# Designing a minibinder against 5-hydroxyisourate hydrolase-like isoform X2

The target is 5-hydroxyisourate hydrolase-like isoform X2 from Acipenseroidei, possibly a single domain of it.

Target sequence: MTLETMTQVHRSPLTTHVLNTARGAPAANLALSLYRLEGPPNLQEWRPLTCGVTNSDGRCPDLVSPETFTAGMYKMRFETGDYWNKLGETSFYPYVEIAFNIIDPSQKYHIPLLLSQFSYSTYRGS

Starting binder sequence: SKFEPMSAEEALAMSLKEFRKLMQDFLEEYKDKDDVYLEFAREFLEDYIEKEKDPENPENREQLEKIEAMMAELANKFLEKLERENQ

Predicted starting complex, target first:
């Protein structure tokens, strides 16, 4: 750990990391969006919070700040169909959405995604 | 290597401590290898160890089983890749 990394003022309490399991490589350049469910009980809708693209490591830094991360229902939408198409392949999944509840926003949440053309796996990490 | 490819069912049949030790030994054997399957397996093992601290929590028990299956898959993929590279 360097002095520069110690002066960083915030880190996202919500992270993801995507592996292309079929190719054994980070899933780089995968578009994703983070949403929070908002609105009155009979008119709830997904509010977009962040749009990003995974980097060369298969990560998307700065999805949310601690100041804006509150209890609620969230989802991440991964544009997996477009991802595979750019690689010259076809996915059974045109996209992947992972919805989850945040009860305690002071905790860290890691949502890894292992991705192939015909399967995906995830769990709630930290 | 002590590690042999295993199915998700075989991984789930192991006790938590047996699986942790098997994966710790496996990852230590390849600690100098720069490979993305191993990188994810190391991340998952960190989560596994943390969740193992409260195994009575039903949520943790279910997640531990999921992590075991996913780590087994990663280890199997790495070993397949290694075998091809050695041919």
């Amino acid at each position: 750990m360097t002095l520069e990394t110690m002066t960083q003022v915030h880190r996202s309490p919500l992270t993801t990391h995507v592996l292309n399991t079929a190719r054994g490589a980070p899933a780089a350049n995968l578009a994703l969006s983070l949403y929070r469910l908002e609105g009155p009980p009979n008119l709830q809708e997904w509010r977009p919070l962040t749009c990003g693209v995974t980097n060369s490591d298969g990560r998307c830094p700065d999805l949310v700040s601690p100041e804006t991360f509150t209890a609620g229902m969230y989802k991440m939408r991964f544009e997996t169909g477009d991802y595979w198409n750019k690689l010259g392949e076809t996915s059974f999944y045109p996209y992947v959405e992972i919805a989850f509840n945040i009860i305690d926003p002071s905790q860290k949440y890691h949502i890894p995604l292992l991705l192939s053309q015909f399967s995906y796996s995830t769990y709630r990490g930290s | 290597s002590k590690f042999e490819p295993m199915s998700a069912e075989e991984a789930l049949a192991m006790s938590l401590k047996e699986f942790r030790k098997l994966m710790q030994d496996f990852l230590e054997e390849y600690k100098d290898k720069d490979d993305v399957y191993l990188e994810f397996a190391r991340e998952f093992l960190e989560d596994y160890i943390e969740k193992e601290k409260d195994p009575e929590n039903p949520e943790n028990r279910e997640q531990l089983e999921k992590i075991e299956a996913m780590m087994a898959e990663l280890a199997n993929k790495f070993l397949e890749k290694l075998e091809r590279e050695n041919q």

All structures and binding effects described here are inferred by computation, not observed in experiments.

## Helix 3 and the binder's loops

Trial 1. What happens when E39->V and F40->V are made together in helix 3 of the starting binder, our first template?

Result: The design ranks far worse. In the template, E39 rests against target H17, while F40 covers target H17, V18, L19 and L114. With the valines, no binding arrangement can be predicted reliably. Valine is short and a poor helix former, so both coverage and helix stability may suffer, though the two mutations cannot be judged separately.

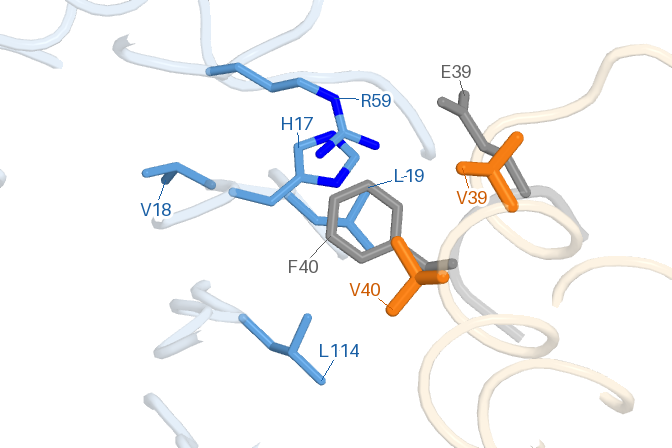
E39->V and F40->V near target H17, V18, L19, R59 and L114, with old side chains in gray, new ones in orange and target residues in blue. Dashes in these pictures mark polar contacts in a single prediction; the discussion ignores those that don't recur across predictions.

Trial 2. How does P5->K, in a binder loop, affect the design?

Result: It is predicted to be neutral. Neither proline nor lysine makes lasting contact with the target here, so the added charge has no evident partner. The template keeps P5.

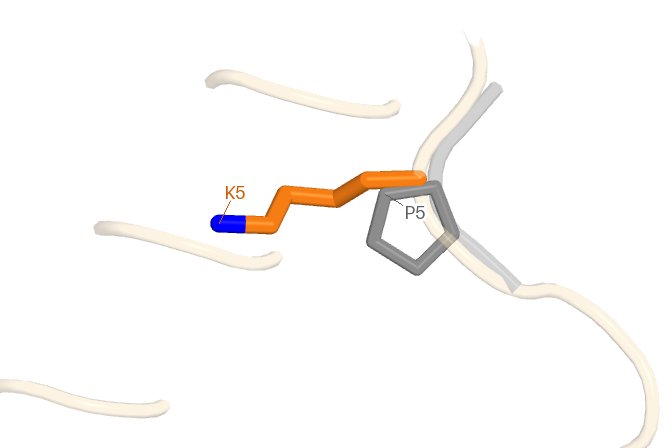
P5->K, with no target residue close enough to be drawn.

Trial 3. What does F44->M do in helix 3?

Result: The design ranks better and becomes the template. Phenylalanine lies against target P112, L114 and Y123, whereas methionine gives up P112 and keeps the other two. Its flexible, nonpolar chain may settle between L114 and Y123 more comfortably than a rigid ring. Touching more residues does not necessarily mean a better fit.

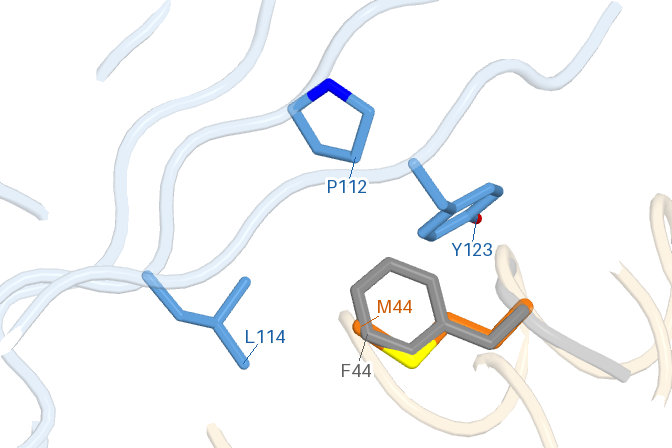
F44->M beside target P112, L114 and Y123.

Trial 4. How does the new template respond to P55->A in a loop?

Result: Its ranking is essentially unchanged. Neither residue engages the target consistently, and the loop appears to tolerate losing proline's rigidity. The mutation is not kept.

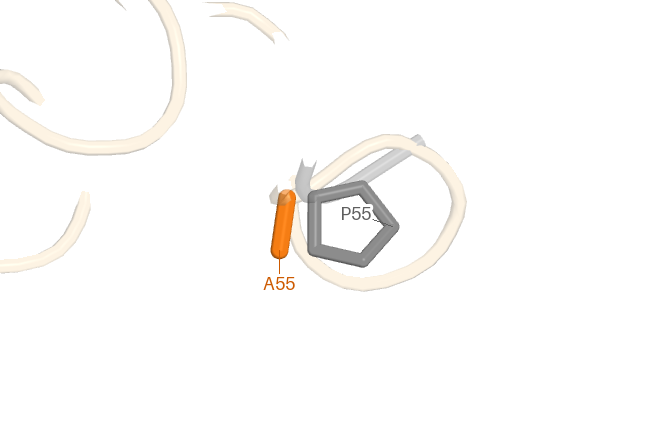
P55->A, with no target residue near enough to show.

Trial 5. What follows from pairing F40->I with E43->Y in helix 3?

Result: The pair is predicted to be strongly deleterious and is discarded. Isoleucine retains target H17 and L19 but misses V18 and L114. Tyrosine lies against target H17 and H110 and hydrogen-bonds to both, but lacks the charge for E43's salt bridge with target R59.

Elsewhere, binder K81 gains a hydrogen bond to the target's G24 backbone, while binder V36, Y37 and M44 lose touch with target G24, T21 and L114, respectively. The new hydrogen bonds apparently cannot offset the losses, and either mutation could be responsible.

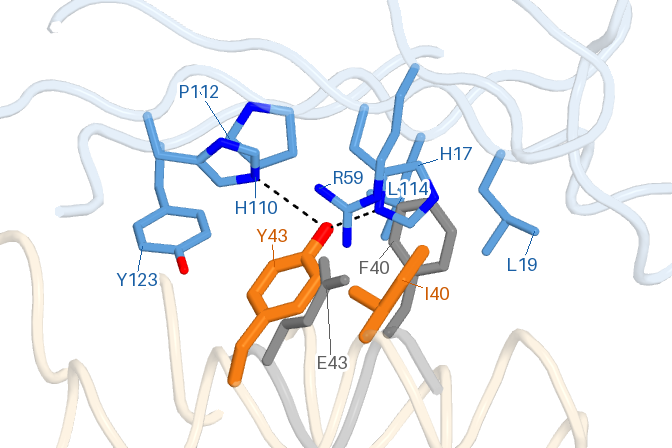
F40->I and E43->Y among target H17, L19, R59, H110, P112, L114 and Y123.

## Helices 3 and 4 along the target's loops

Trial 6. What is the effect of M70->Y in helix 4?

Result: The design ranks worse, so M70 stays. Methionine nestles against target L114, S121, T122 and Y123. Tyrosine reaches the same residues, now meeting T122 through a hydrogen bond to its backbone. However, binder L74 shifts from target L114 to L19, and binder K77 leaves target T21, although binder E39 picks up target H17. The bulky ring may disturb how helix 4 sits.

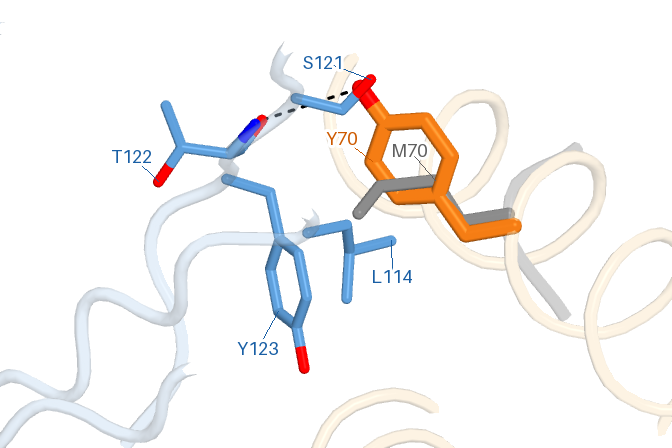
M70->Y beside target L114, S121, T122 and Y123.

Trial 7. How does Y37->S in helix 3 fare?

Result: It ranks far worse and is not adopted. Tyrosine lies against target L19, T21 and G24 and hydrogen-bonds to the backbone of T21 and G24. Serine only grazes L19. Both side chains carry a hydroxyl, but the ring seems necessary to cover this surface and deliver that group to the target's loop.

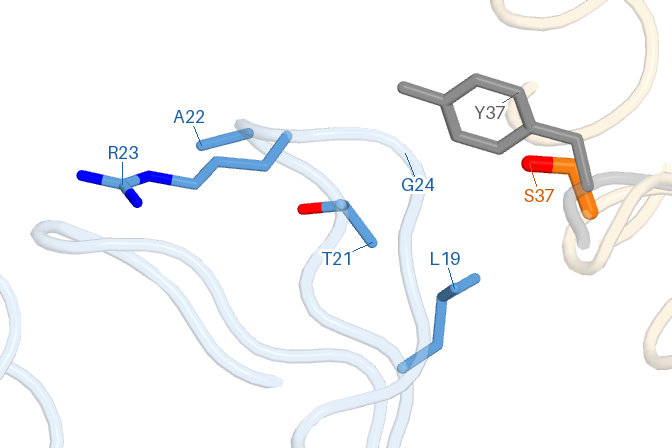
Y37->S near target L19, T21, A22, R23 and G24.

Trial 8. What comes of M44->H in helix 3 together with K81->R in helix 4?

Result: The combination is predicted to be deleterious, and the template stands. Histidine touches target P112 and Y123 and hydrogen-bonds to Y123, but loses methionine's contact with L114. Where lysine only brushes target G24, arginine rests against it and hydrogen-bonds to the backbone of R23 and G24. A polar ring may suit the nonpolar patch at L114 poorly, but this trial cannot separate the two effects.

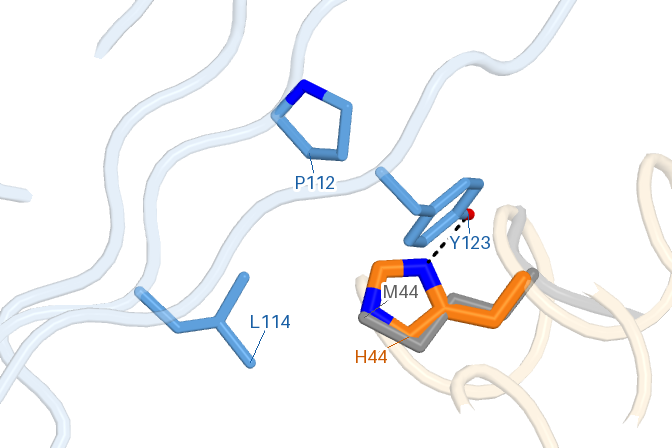
M44->H beside target P112, L114 and Y123.

Trial 9. Where do E59->D and E73->Q, both in helix 4, leave the design?

Result: It ranks about level with the template, which is retained. The shorter aspartate loses E59's salt bridge to target R124, while glutamine skims target T21 just as E73 does. That salt bridge seems dispensable, perhaps because water competes for charged groups at the edge of an interface.

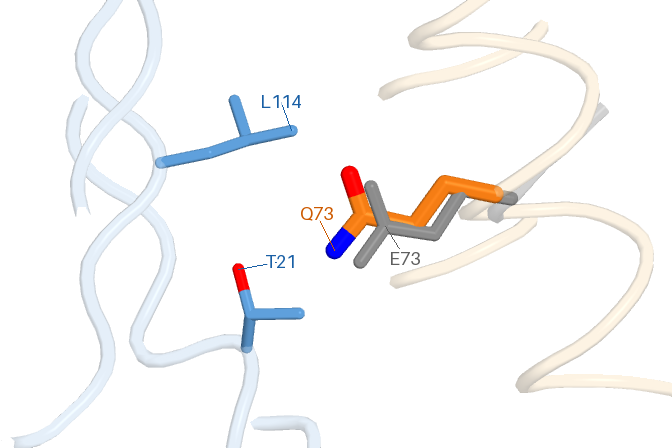
E73->Q near target T21 and L114.

## Around target L114 and Y123, and a binder loop

Trial 10. What does M44->I do on its own?

Result: The design ranks worse, and methionine remains. Isoleucine keeps target Y123 but no longer reaches L114, and binder K77 loses target T21. Both side chains are nonpolar, so shape is the likely difference: isoleucine branches next to the backbone and has less reach.

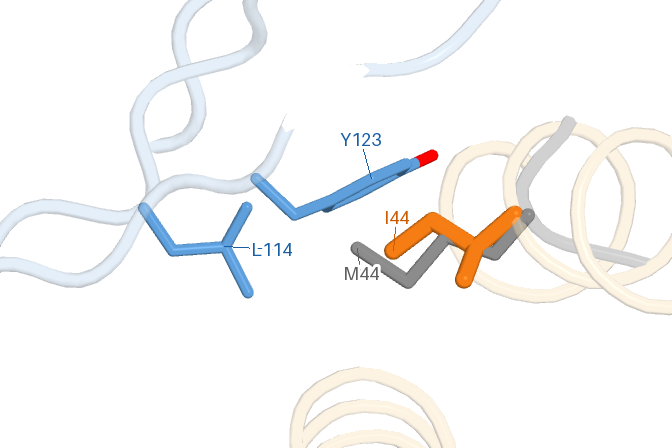
M44->I beside target L114 and Y123.

Trial 11. What about M44->L in helix 3 with L74->I in helix 4?

Result: This pair ranks far worse and is dropped. Leucine at 44 also holds target Y123 without reaching L114, while position 74 touches L114 before and after. Binder F40 gains target P112, and binder K81 gains a hydrogen bond to the target's G24 backbone. Shorter reach at 44 may contribute, as may isoleucine's branching within helix 4, but the contacts do not explain so large a drop.

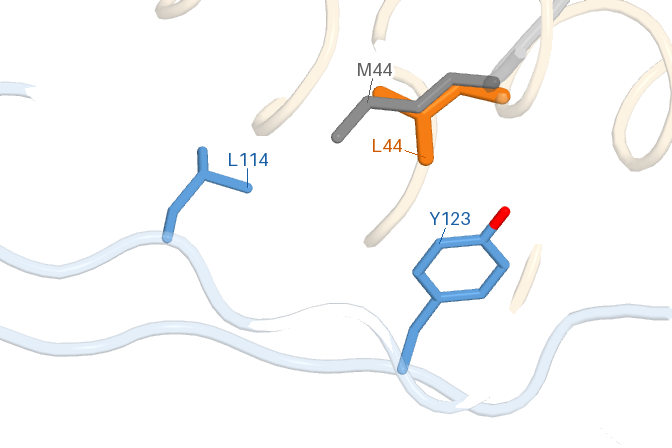
M44->L beside target L114 and Y123.

Trial 12. How does the binder respond to F40->P in helix 3?

Result: The mutation is predicted to be strongly deleterious and is left behind. Phenylalanine's coverage of target H17, V18, L19 and L114 shrinks to a faint touch on L19. Binder Y37 stops resting against target T21, binder E43 loses its hydrogen bond to target H17, and binder E59 loses its salt bridge to target R124. Proline lacks the backbone NH that a helix relies on, so distortion probably compounds the loss of the ring.

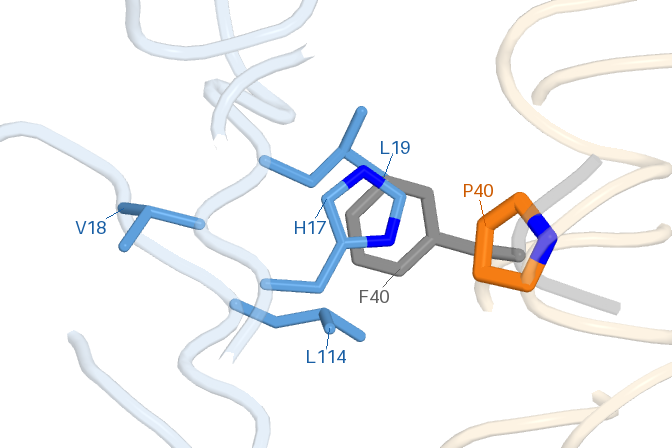
F40->P near target H17, V18, L19 and L114.

Trial 13. What happens with I67->W and L74->I together in helix 4?

Result: The design ranks far worse, leaving the template in place. Both positions keep their target partners, Y123 for 67 and L114 for 74, but their surroundings shift. Binder E43 trades its hydrogen bond from target H17 to H110, and binder V36 and Y37 lose packing against target G24 and T21, respectively. The F40 and K81 gains of trial 11 reappear.

Tryptophan's bulk may displace the binder. L74->I is also suspect, since both trials containing it fall sharply, but it is not tested alone.

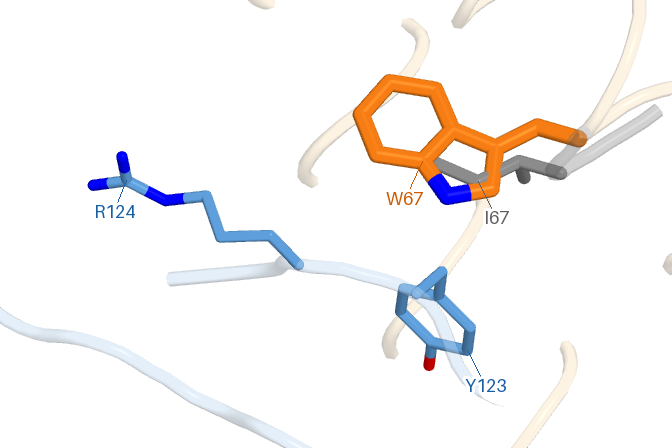
I67->W beside target Y123 and R124.

Trial 14. What does S15->P do in a binder loop?

Result: The prediction is neutral, and serine stays. Neither residue has a persistent partner on the target. Binder E39 gains contact with target H17, without a clear effect on the ranking.

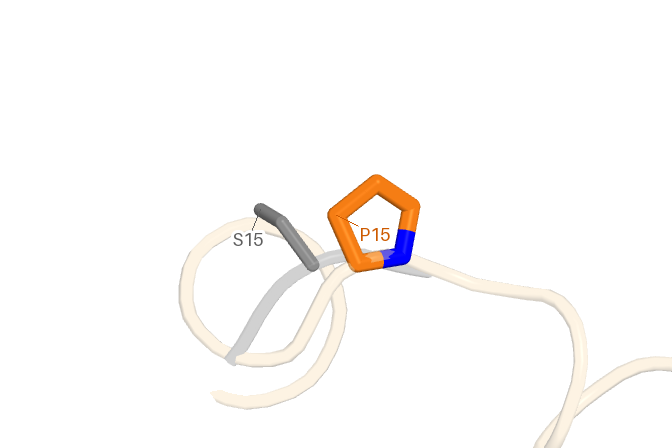
S15->P, with no target residue within drawing range.

## The rim and center of the interface

Trial 15. What follows from V36->A and K51->H, toward opposite ends of helix 3?

Result: The pair is predicted to be beneficial, and both mutations enter the template. Valine touches target L19, G24, A25 and P26, while alanine keeps only A25 and P26. Histidine preserves lysine's hydrogen bond to the backbone of target R124 but, being mostly uncharged, removes a positive charge from beside that arginine. Binder E43 now also rests against target H17, and binder L74 against target L19.

Less repulsion could explain the gain, as could a smaller, helix-friendly residue that lets the binder settle. Neither mutation can be credited alone.

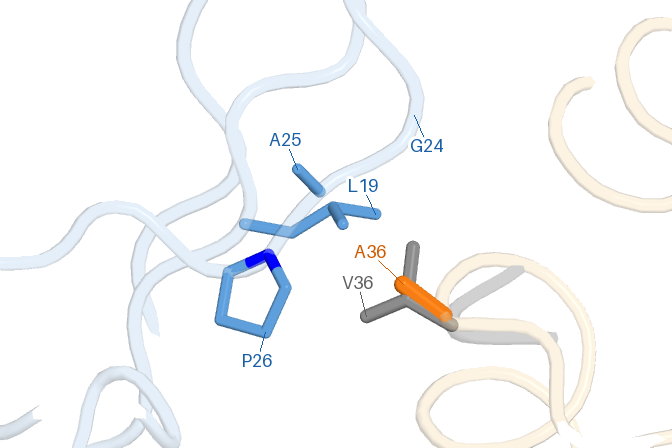
V36->A beside target L19, G24, A25 and P26.

Trial 16. How does this template take M44->I combined with H51->K?

Result: It ranks worse, so M44 and H51 stay. Isoleucine again holds target Y123 and misses L114. Lysine keeps the hydrogen bond to the target's R124 backbone but brings back the neighboring like charges, and binder L74 loses target L19. Because M44->I is already unfavorable alone in trial 10, this does not establish a cost for lysine.

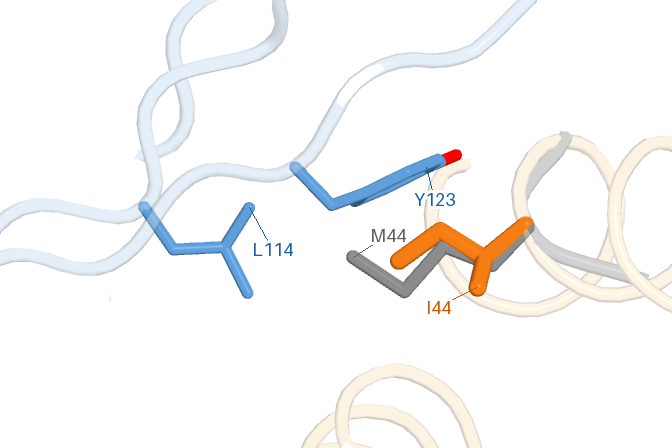
M44->I near target L114 and Y123.

Trial 17. What is the effect of K66->M in helix 4?

Result: It is predicted to be deleterious and is not carried forward. Lysine lightly brushes target S121, T122 and Y123, and methionine only T122. Binder K77 also loses target T21. Such faint contacts explain little, though a charged side chain may suit this probably exposed position.

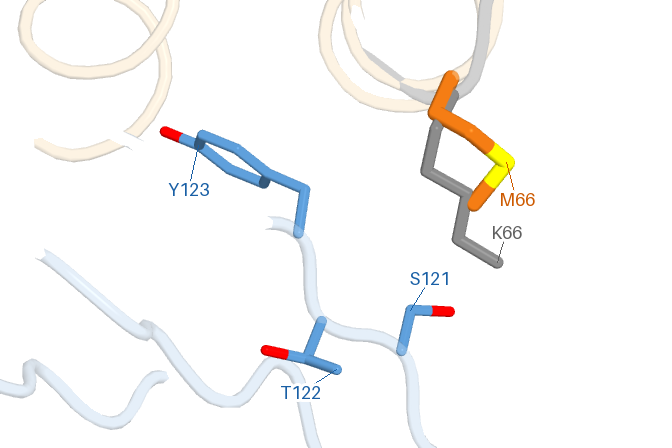
K66->M near target S121, T122 and Y123.

Trial 18. What do F40->M in helix 3 and E83->A in helix 4 do together?

Result: The ranking is about the same, and the template is unchanged. Here F40 covers target H17, V18 and L19. Methionine keeps H17 and L19 and exchanges V18 for P112 and L114, while binder L74 loses target L19. Position 83 stays clear of the target with either residue. A long, nonpolar chain appears able to replace the ring, unlike the shorter residues tried at 40.

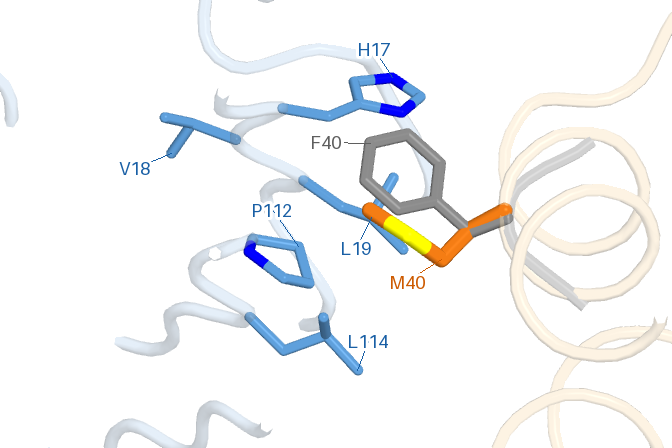
F40->M among target H17, V18, L19, P112 and L114.

Trial 19. How does Q63->H in helix 4 fare?

Result: The design ranks worse, so glutamine is kept. Both residues hydrogen-bond to the backbone of target R124, but histidine leans on Y123 where glutamine leans on R124. Binder D47 and H51 lose their hydrogen bonds to target Y123 and R124, respectively, and binder M70 loses target T122. The rigid ring may crowd the polar network around the target's tail.

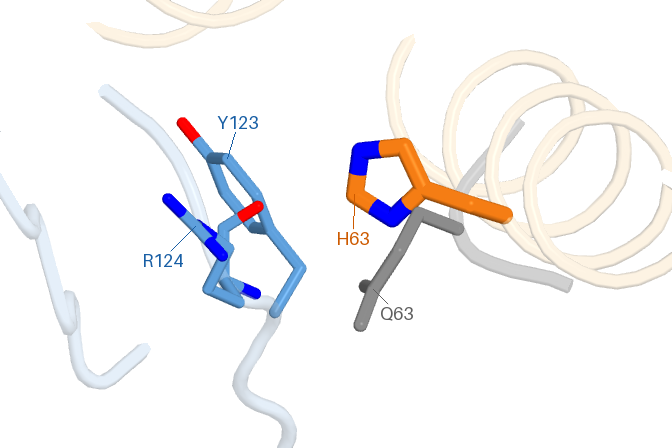
Q63->H beside target Y123 and R124.

## The whole interface

The best design overall comes from trial 15 and carries V36->A, F44->M and K51->H. It ranks better than the starting binder, and its interface is predicted with confidence.

Final binder sequence: SKFEPMSAEEALAMSLKEFRKLMQDFLEEYKDKDDAYLEFAREMLEDYIEHEKDPENPENREQLEKIEAMMAELANKFLEKLERENQ

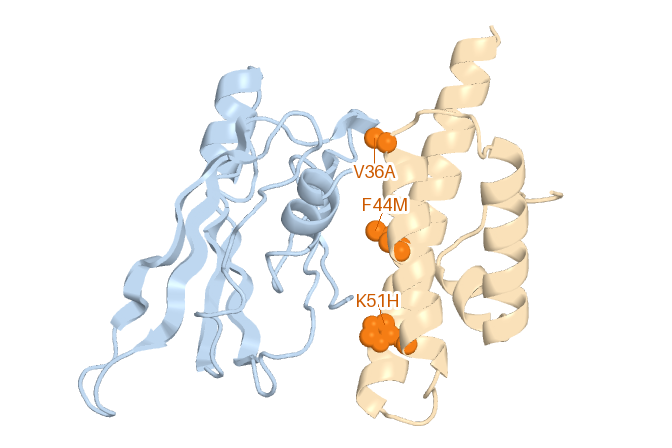
The final complex, with the target in pale blue, the binder in pale orange and side chains that differ from the start as orange spheres.

## What this target wants from a binder

The predictions favor long, nonpolar side chains over the target's L19, L114 and Y123. Binder position 40 suits phenylalanine or, apparently, methionine. Position 44 does best with methionine, which spans target L114 and Y123, and methionine also outranks tyrosine at 70. Binder I67 and L74 complete this surface and are best retained, although their replacements are tested only in pairs.

Around that center, the predictions favor polar groups with the right reach. Binder Y37 supplies both a ring and hydrogen bonds to the backbone of target T21 and G24. Binder E43 meets target H17, H110 and R59, while binder D47, H51 and Q63 hydrogen-bond to the tail from Y123 to S126. A small residue at 36 together with histidine at 51 is favored, as is lysine over methionine at 66. The loop mutations at 5, 15 and 55 make little difference.

The predicted hazards are serine at 37, proline at 40, short branched side chains at 40 or 44, and new rings at 63, 70 and possibly 67. Above all, the predictions argue against gaining a hydrogen bond at the expense of the surrounding fit.